The target was a putative restriction endonuclease domain-containing protein from Oscillatoriophycideae.

Target sequence: MTVVEIKFESWQLSDEQFFQLCQDNRDLRLERNAKGDLIIMPPTGGKTGNSNAGITAQLWLWNNLHKLGVVFDSSTGFKLPNGADRSPDAAWIPLEKWQALTPQQKERFLPLSPDFVIELMSPSDSLETTRKKMQEYLGFAEKVIEKYRSLNQ

Starting binder sequence: MKITPEEIEKKLEAFELTAEAARKNGVSALIALKYGDKVEYLELIVEDGKYRNRIFDEDGELLEEEEVPAQ

The two are predicted to dock like this:
Amino acid sequence: MTVVEIKFESWQLSDEQFFQLCQDNRDLRLERNAKGDLIIMPPTGGKTGNSNAGITAQLWLWNNLHKLGVVFDSSTGFKLPNGADRSPDAAWIPLEKWQALTPQQKERFLPLSPDFVIELMSPSDSLETTRKKMQEYLGFAEKVIEKYRSLNQ
Amino acid sequence: MKITPEEIEKKLEAFELTAEAARKNGVSALIALKYGDKVEYLELIVEDGKYRNRIFDEDGELLEEEEVPAQ
């Protein structure tokens, strides 16, 4: 299976419409890029899923020891500053960011960038595409993206 | 308020622990961590039975690169 991208050039889904689409289709892995295009992702493979479980567990155990924040698994949606809606394979935010959210915000996609992000790559994933997602998560400028491109020569 | 050196060390420990978990599982992963005003990116790429590990700063400058055998 491959990633499906549905373009939204002439009209846009609102944030509420996108959230409702996700709630109506809980079996689908849905994201939105910064342009508002809908991205439908296949289920992960067994090796990646097993690895993700282990990596997320290590992050969770670390956080449980130090109590510095909150850990999230791959099913968690983040509304990023650039307008994208992404679900990283694992994420963490500091406790002060978690405590600043309203109860309603905690029940929906989190309107913030995580401070710690992990993306696993399957053999079919592009390194360049994954690098761009990492830049999206942390909201950094084009110059960081350009540096990644030069190193990928 | 400012992040303390102890908090930085703890966050970098998370970076190391999750990177080690990815390596033990034999998967490629990208990991990003923000601490204070800094961001570091780690690329763990499995290629030809080896891990190529690269760490970049927020400006995309390569800070560290190494290759280790995959297990």
């Amino acid at each position: 299976m491959t990633v499906v991208e549905i373009k939204f050039e002439s009209w846009q889904l609102s944030d509420e419409q996108f959230f409702q689409l996700c709630q109506d289709n809980r079996d689908l892995r849905l994201e939105r890029n910064a342009k508002g295009d809908l991205i439908i992702m296949p289920p992960t493979g067994g090796k990646t899923g097993n690895s993700n479980a282990g990596i997320t567990a290590q992050l969770w155990l670390w956080n449980n020891l130090h109590k510095l924040g909150v850990v999230f698994d791959s099913s968690t949606g983040f509304k990023l500053p650039n307008g994208a809606d992404r679900s990283p394979d694992a994420a963490w935010i500091p406790l002060e960011k978690w405590q600043a959210l309203t109860p309603q915000q905690k029940e929906r996609f989190l309107p913030l960038s995580p401070d710690f992000v992990i993306e696993l790559m399957s053999p079919s994933d592009s390194l360049e595409t994954t690098r761009k997602k990492m830049q999206e998560y942390l909201g950094f400028a084009e110059k960081v993206i350009e540096k990644y491109r030069s190193l990928n020569q | 308020m400012k992040i303390t050196p102890e908090e930085i060390e703890k966050k970098l420990e998370a970076f190391e622990l999750t990177a080690e978990a990815a390596r033990k599982n034999g998967v490629s992963a990208l990991i990003a961590l923000k601490y204070g005003d800094k961001v570091e990116y780690l690329e763990l790429i499995v290629e030809d039975g080896k891990y190529r590990n690269r760490i970049f700063d927020e400006d995309g400058e390569l800070l560290e690169e190494e290759e280790v055998p995959a297990q």

All structures and binding outcomes described here were computed, and none was measured.

The first variant, Leu30→Asp, altered a residue in the binder's first strand that lay against target Met121, Leu127, Thr130, Arg131 and Met134 and formed a backbone hydrogen bond with Glu119. The net result was poorer predicted binding, and the starting design remained the current lead. Aspartate kept the backbone bond but packed only against Thr130 and Met134. A short, charged side chain probably could not fill this largely nonpolar pocket.

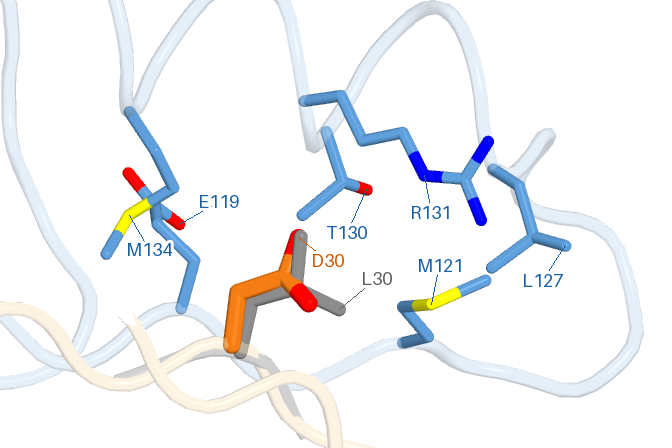
Leu30→Asp beside target Met121, Leu127, Thr130, Arg131 and Met134, with the old side chain gray, the new one orange and target residues blue. These views use one predicted model apiece and draw its polar contacts as dashes; some don't hold up in repeat predictions, and the text doesn't count them.

Lys11→Arg changed a residue in the binder's first helix that rested on target Trp92. With this substitution, the modelled association improved, and the variant became the current lead. Arginine retained the tryptophan contact and added a salt bridge to target Asp115, while binder Glu7 settled against target Leu68. The broad guanidinium group plausibly suited a site offering both an aromatic ring and a carboxylate.

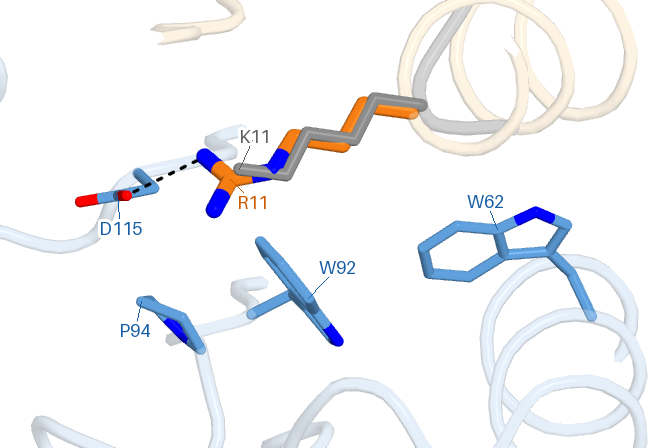
Lys11→Arg with target Trp62, Trp92, Pro94 and Asp115.

Glu47→Lys reversed the charge of a binder loop residue that had no stable contact with the target. For the complex, the change was predicted to be affinity-neutral and was not retained. Lysine likewise found no partner, presumably because the position lay outside the interface.

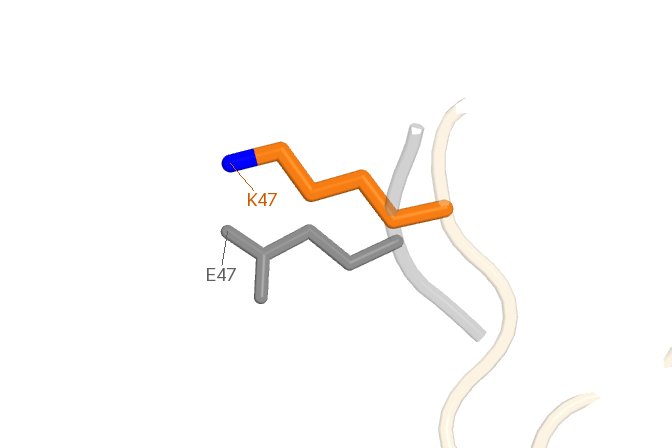
Glu47→Lys, with no target residue near enough to be drawn.

Ala21→Glu enlarged a residue of the binder's first helix that touched target Ile55. In the predictions this variant looked equivalent to the current lead, which was kept. Glutamate extended the contact to target Gly54 and Gln58 but formed no salt bridge, suggesting that the site had room for a longer side chain without rewarding it.

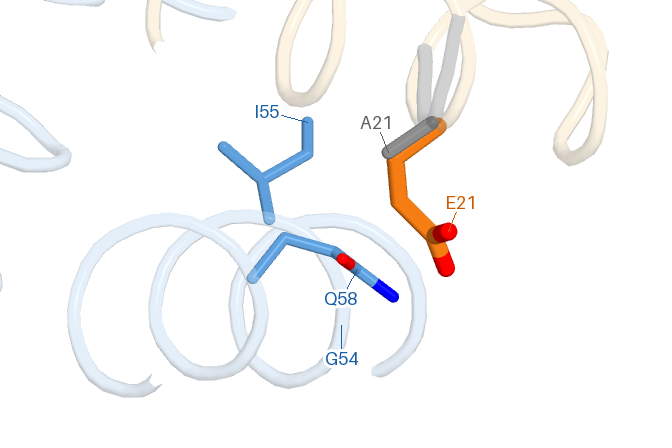
Ala21→Glu with target Gly54, Ile55 and Gln58.

Ile45→Val shortened a residue in the binder's second strand that only grazed target Met121 and Leu127. The substitution impaired predicted binding and was discarded. Valine remained in marginal contact with Leu127 alone. So small a difference hardly explained the result, although isoleucine may have helped to complete the nonpolar cluster around binder Leu30.

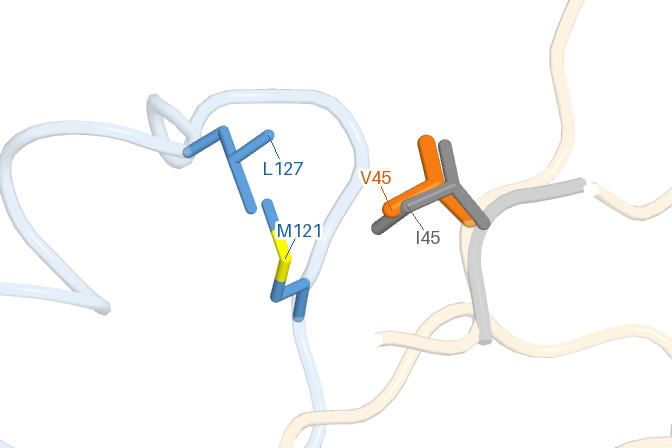
Ile45→Val with target Met121 and Leu127.

Asn25→Ile replaced a residue of the binder's first helix that lay against target Ser51. On balance, predicted binding was unaffected, and the current lead stood. Isoleucine reached target Ile55 as well as Ser51, but binder Ala21 lost its own contact with Ile55, so one nonpolar contact may simply have replaced another.

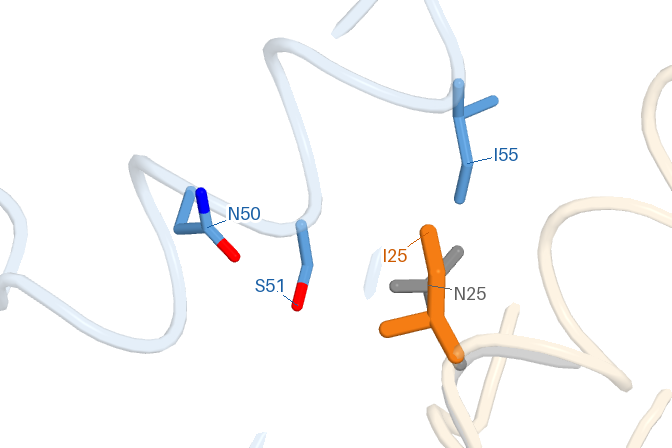
Asn25→Ile with target Asn50, Ser51 and Ile55.

Glu43→Ala removed a carboxylate in the binder's second strand that formed a salt bridge with target Arg131. With this substitution, the computed association deteriorated sharply, and the variant was rejected. Alanine merely brushed target Leu127. The likely cause was the loss of the ion pair, which left Arg131 without this counter-charge near binder Arg54.

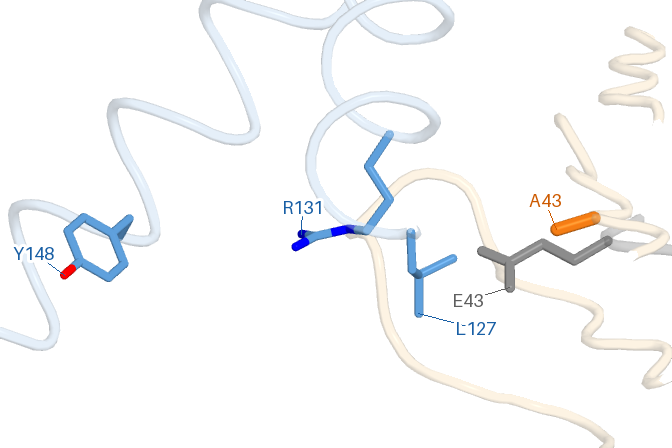
Glu43→Ala with target Leu127, Arg131 and Tyr148.

Lys10→Val altered a residue of the binder's first helix that contacted target His66 and Leu68 and made a backbone hydrogen bond to Trp62. The change was affinity-neutral in the model and was not carried forward. Valine preserved these interactions and also packed against Trp62, which implied that the lysine's charge contributed little.

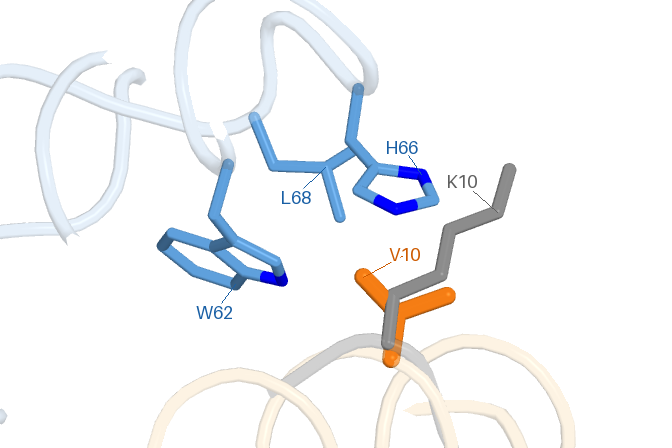
Lys10→Val with target Trp62, His66 and Leu68.

Gly60→Pro introduced a rigid residue at a binder loop position in faint contact with target Val144 and Lys147. The variant appeared neither better nor worse in the predictions and was set aside. Proline lay against target Lys143 instead, and this peripheral loop apparently tolerated the constraint.

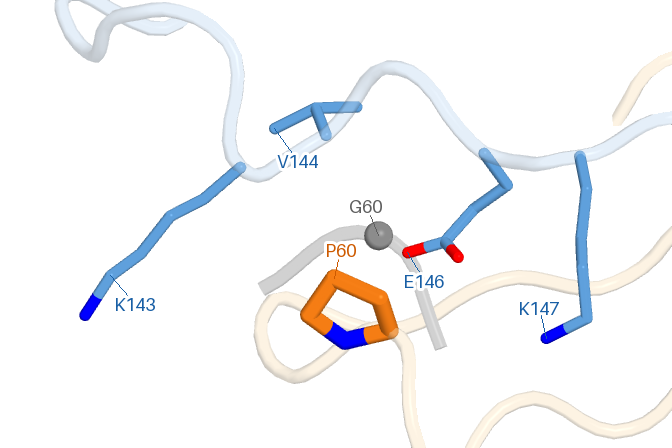
Gly60→Pro with target Lys143, Val144, Glu146 and Lys147.

Leu33→His changed a residue in the binder's first strand that packed against target Phe116. It did not appreciably move predicted binding, so leucine was kept. The histidine ring also met Phe116 and was probably an adequate substitute. Binder Arg11 lost its salt bridge to target Asp115 without evident cost, a caution against attributing the earlier gain to that bridge alone.

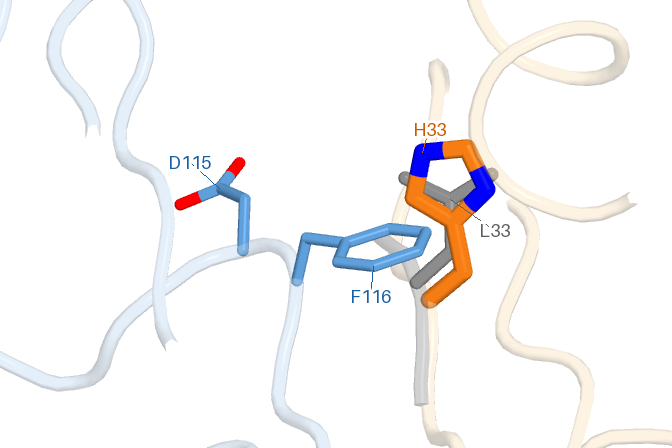
Leu33→His with target Asp115 and Phe116.

Ile45→Tyr placed an aromatic ring at the binder position that skimmed target Met121 and Leu127. The overall outcome was weaker predicted binding, and the current lead was unchanged. Tyrosine made no persistent target contact, although binder Val39, Tyr41 and Phe56 gained contacts elsewhere. Since valine had also fared worse, the position seemed to favor the particular size and shape of isoleucine.

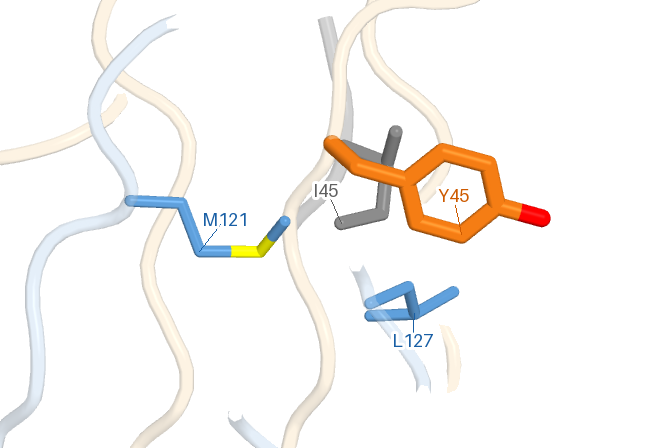
Ile45→Tyr with target Met121 and Leu127.

Ser28→Asp added a negative charge to the loop preceding the binder's first strand, where the serine backbone was hydrogen-bonded to that of target Met121. With aspartate, the predicted association strengthened, and this variant, which also carried Arg11, became the current lead. The backbone bond persisted, and binder Gly26 gained a backbone hydrogen bond to target Lys47. Binder Arg52 also replaced Arg54 near target Arg131. Aspartate made no new contact itself, so any benefit was probably indirect, perhaps through the conformation of the loop.

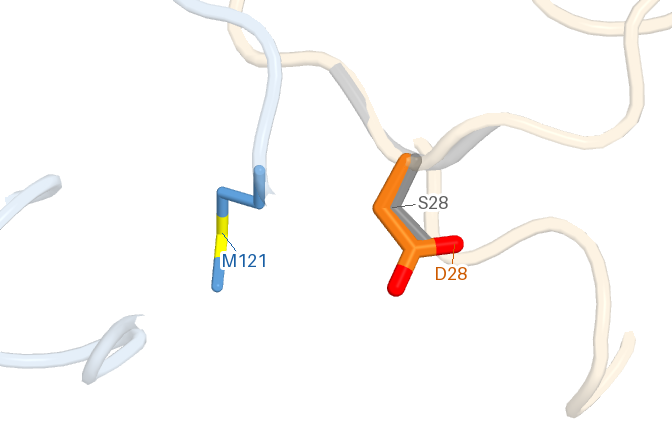
Ser28→Asp with target Met121.

Leu30→Ile exchanged the binder leucine lying among target Met121, Leu127, Thr130, Arg131 and Met134 for its isomer. The change was predicted to reduce affinity and was not adopted. Isoleucine kept the backbone bond to target Glu119 but, like aspartate, lost Met121 and Leu127. Hydrophobicity alone thus seemed insufficient, and leucine's branching farther from the backbone probably let it span the pocket.

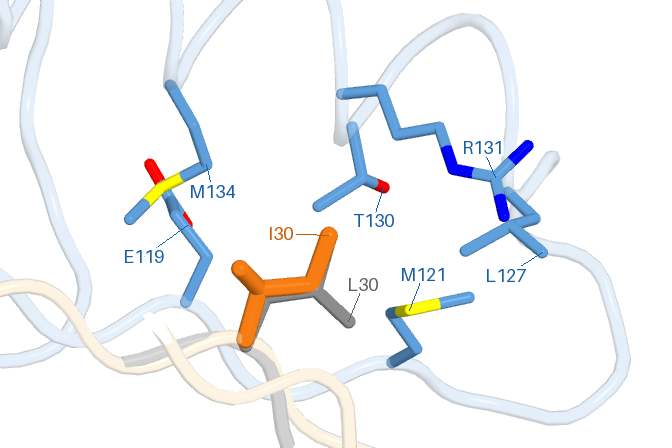
Leu30→Ile with target Glu119, Met121, Leu127, Thr130, Arg131 and Met134.

Arg52→Tyr removed a positive charge in the binder's third strand that sat near the like charge of target Arg131. In the predictions this variant was a step backward, and arginine was retained. Tyr52 formed a backbone hydrogen bond with target Tyr148, which also came into contact with binder Tyr41 and Glu43. Neither these additions nor the relief of an apparent repulsion accounted for the decline.

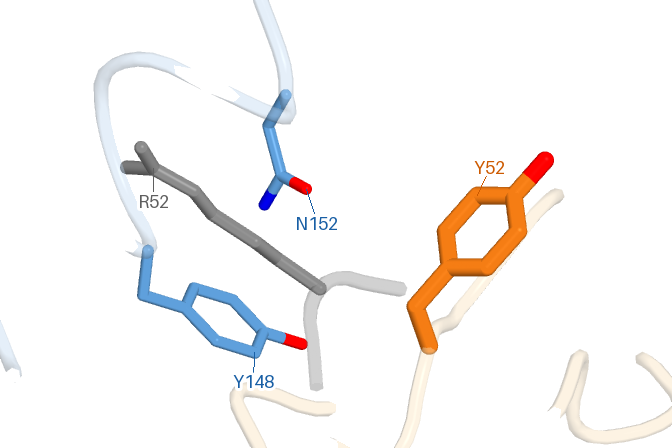
Arg52→Tyr with target Tyr148 and Asn152.

Asn25→Gln lengthened the binder's helical amide side chain next to target Ser51. It left predicted binding essentially where it had been and was not kept. Glutamine added a hydrogen bond to Ser51, while binder Gly26 lost its bond to target Lys47. Taken with the isoleucine variant, this suggested a position tolerant of both polar and nonpolar residues.

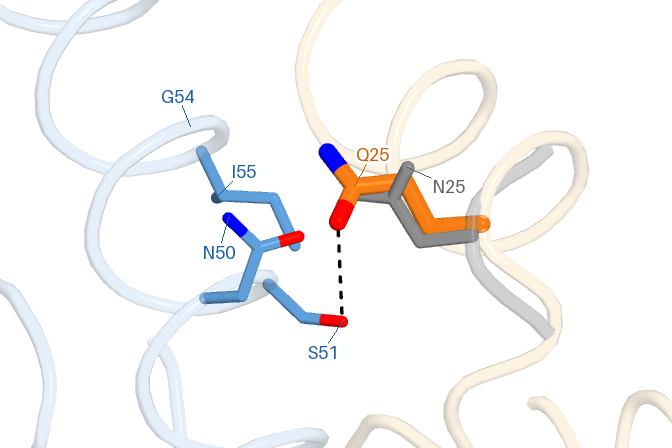
Asn25→Gln with target Asn50, Ser51, Gly54 and Ile55.

Glu7→Lys reversed a charge early in the binder's first helix, where glutamate rested against target Leu68. The outcome was much poorer predicted binding, and the current lead was retained. Lysine still touched Leu68, so the contacts offered no explanation. One possibility was that a positive charge close to binder Lys10 and Arg11 unsettled the helix.

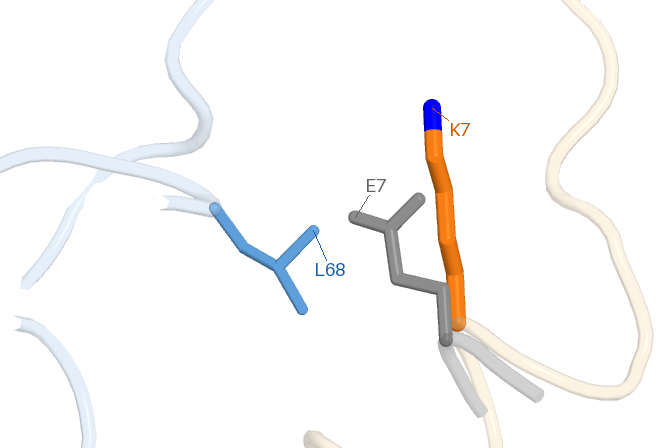
Glu7→Lys with target Leu68.

Ala32→Arg enlarged a residue in the binder's first strand that paired with the backbone of target Val117 and touched Leu138. With this substitution, the modelled association weakened, and the variant was dropped. Arginine kept both interactions, packed against target Val117 and Tyr137, and hydrogen-bonded to the backbones of Pro114, Asp115 and Tyr137. The cost of confining a bulky, charged group beside the paired strands may have outweighed these additions.

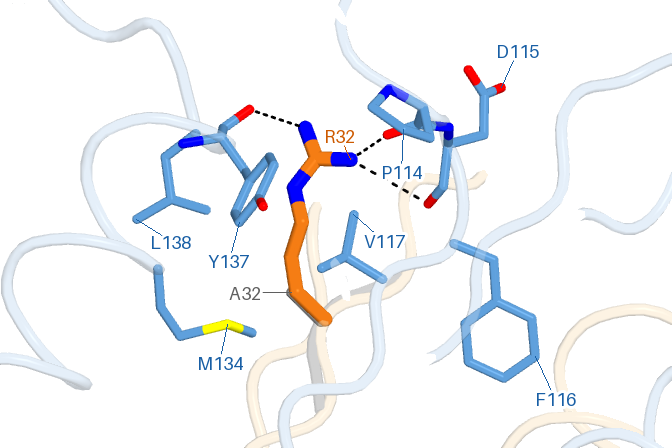
Ala32→Arg with target Pro114, Asp115, Val117, Tyr137 and Leu138.

Leu17→Ile altered a residue of the binder's first helix that lay against target Trp62. The change was computed to be affinity-neutral and was not retained. Isoleucine contacted target Gln58 instead, perhaps at little cost because binder Glu13 and Ala14 still covered the tryptophan.

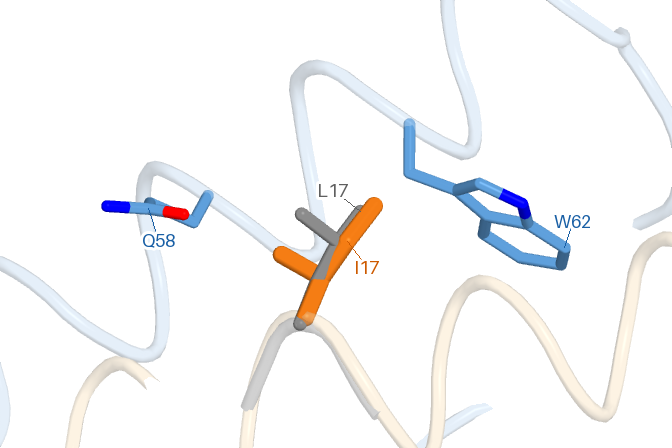
Leu17→Ile with target Gln58 and Trp62.

Thr18→Leu enlarged a residue of the binder's first helix that was seated against target Ile55, Phe116 and Ile118. The variant looked inferior in the predictions, and threonine was kept. Leucine additionally reached target Gln58 and Leu59, but binder Glu13 lost its hydrogen bond to target His66. Although the site was nonpolar, the larger side chain may have nudged the helix out of position.

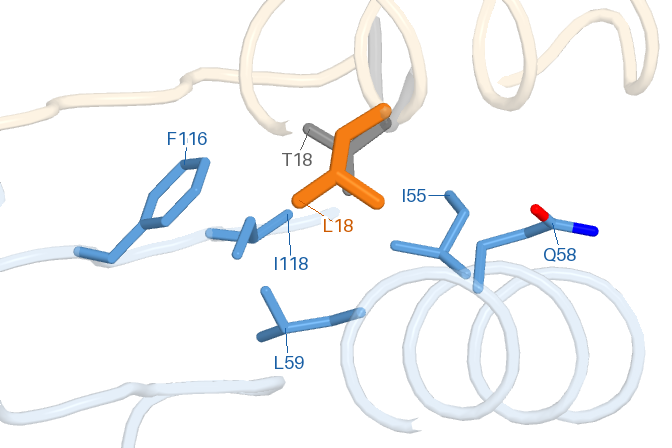
Thr18→Leu with target Ile55, Gln58, Leu59, Phe116 and Ile118.

The best design overall combined Lys11→Arg and Ser28→Asp. It was predicted to bind better than the starting design, and its interface was modelled with confidence.

Final binder sequence: MKITPEEIEKRLEAFELTAEAARKNGVDALIALKYGDKVEYLELIVEDGKYRNRIFDEDGELLEEEEVPAQ

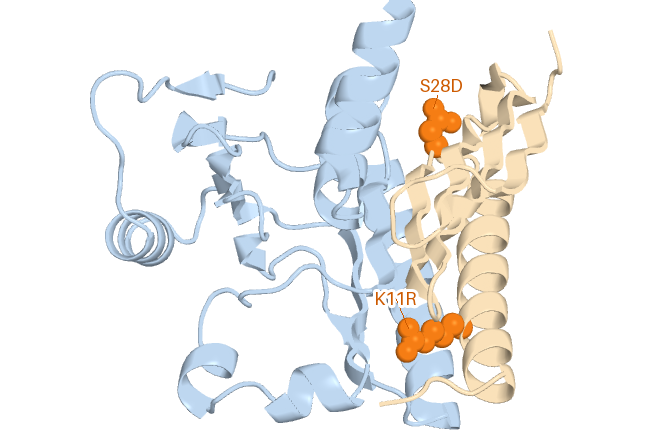
The final complex, with the target pale blue, the binder pale orange and the side chains that differ from the start shown as orange spheres.

Taken together, the predictions favored a binder that paired its backbone with the target from Asp115 to Met121 and laid a helix across target Ile55, Trp62 and Phe116. On the binder's strands, they favored leucine at position 30 for the pocket lined by target Met121, Leu127 and Met134, isoleucine nearby at 45, a carboxylate at 43 facing target Arg131, and a small residue at 32. On the helix, they favored arginine at 11, beside target Trp92 and Asp115, and a compact side chain at 18. Aspartate at 28, glutamate at 7 and arginine at 52 were also preferred, for reasons the contacts left unclear. Binder positions 10, 17, 21, 25, 33, 47 and 60 tolerated the substitutions tried. The predictions argued most strongly against removing the charge at 43 or reversing it at 7, and also against reshaping the side chains at 30 and 45 or adding bulk at 18 and 32, where additional contacts came with poorer computed binding.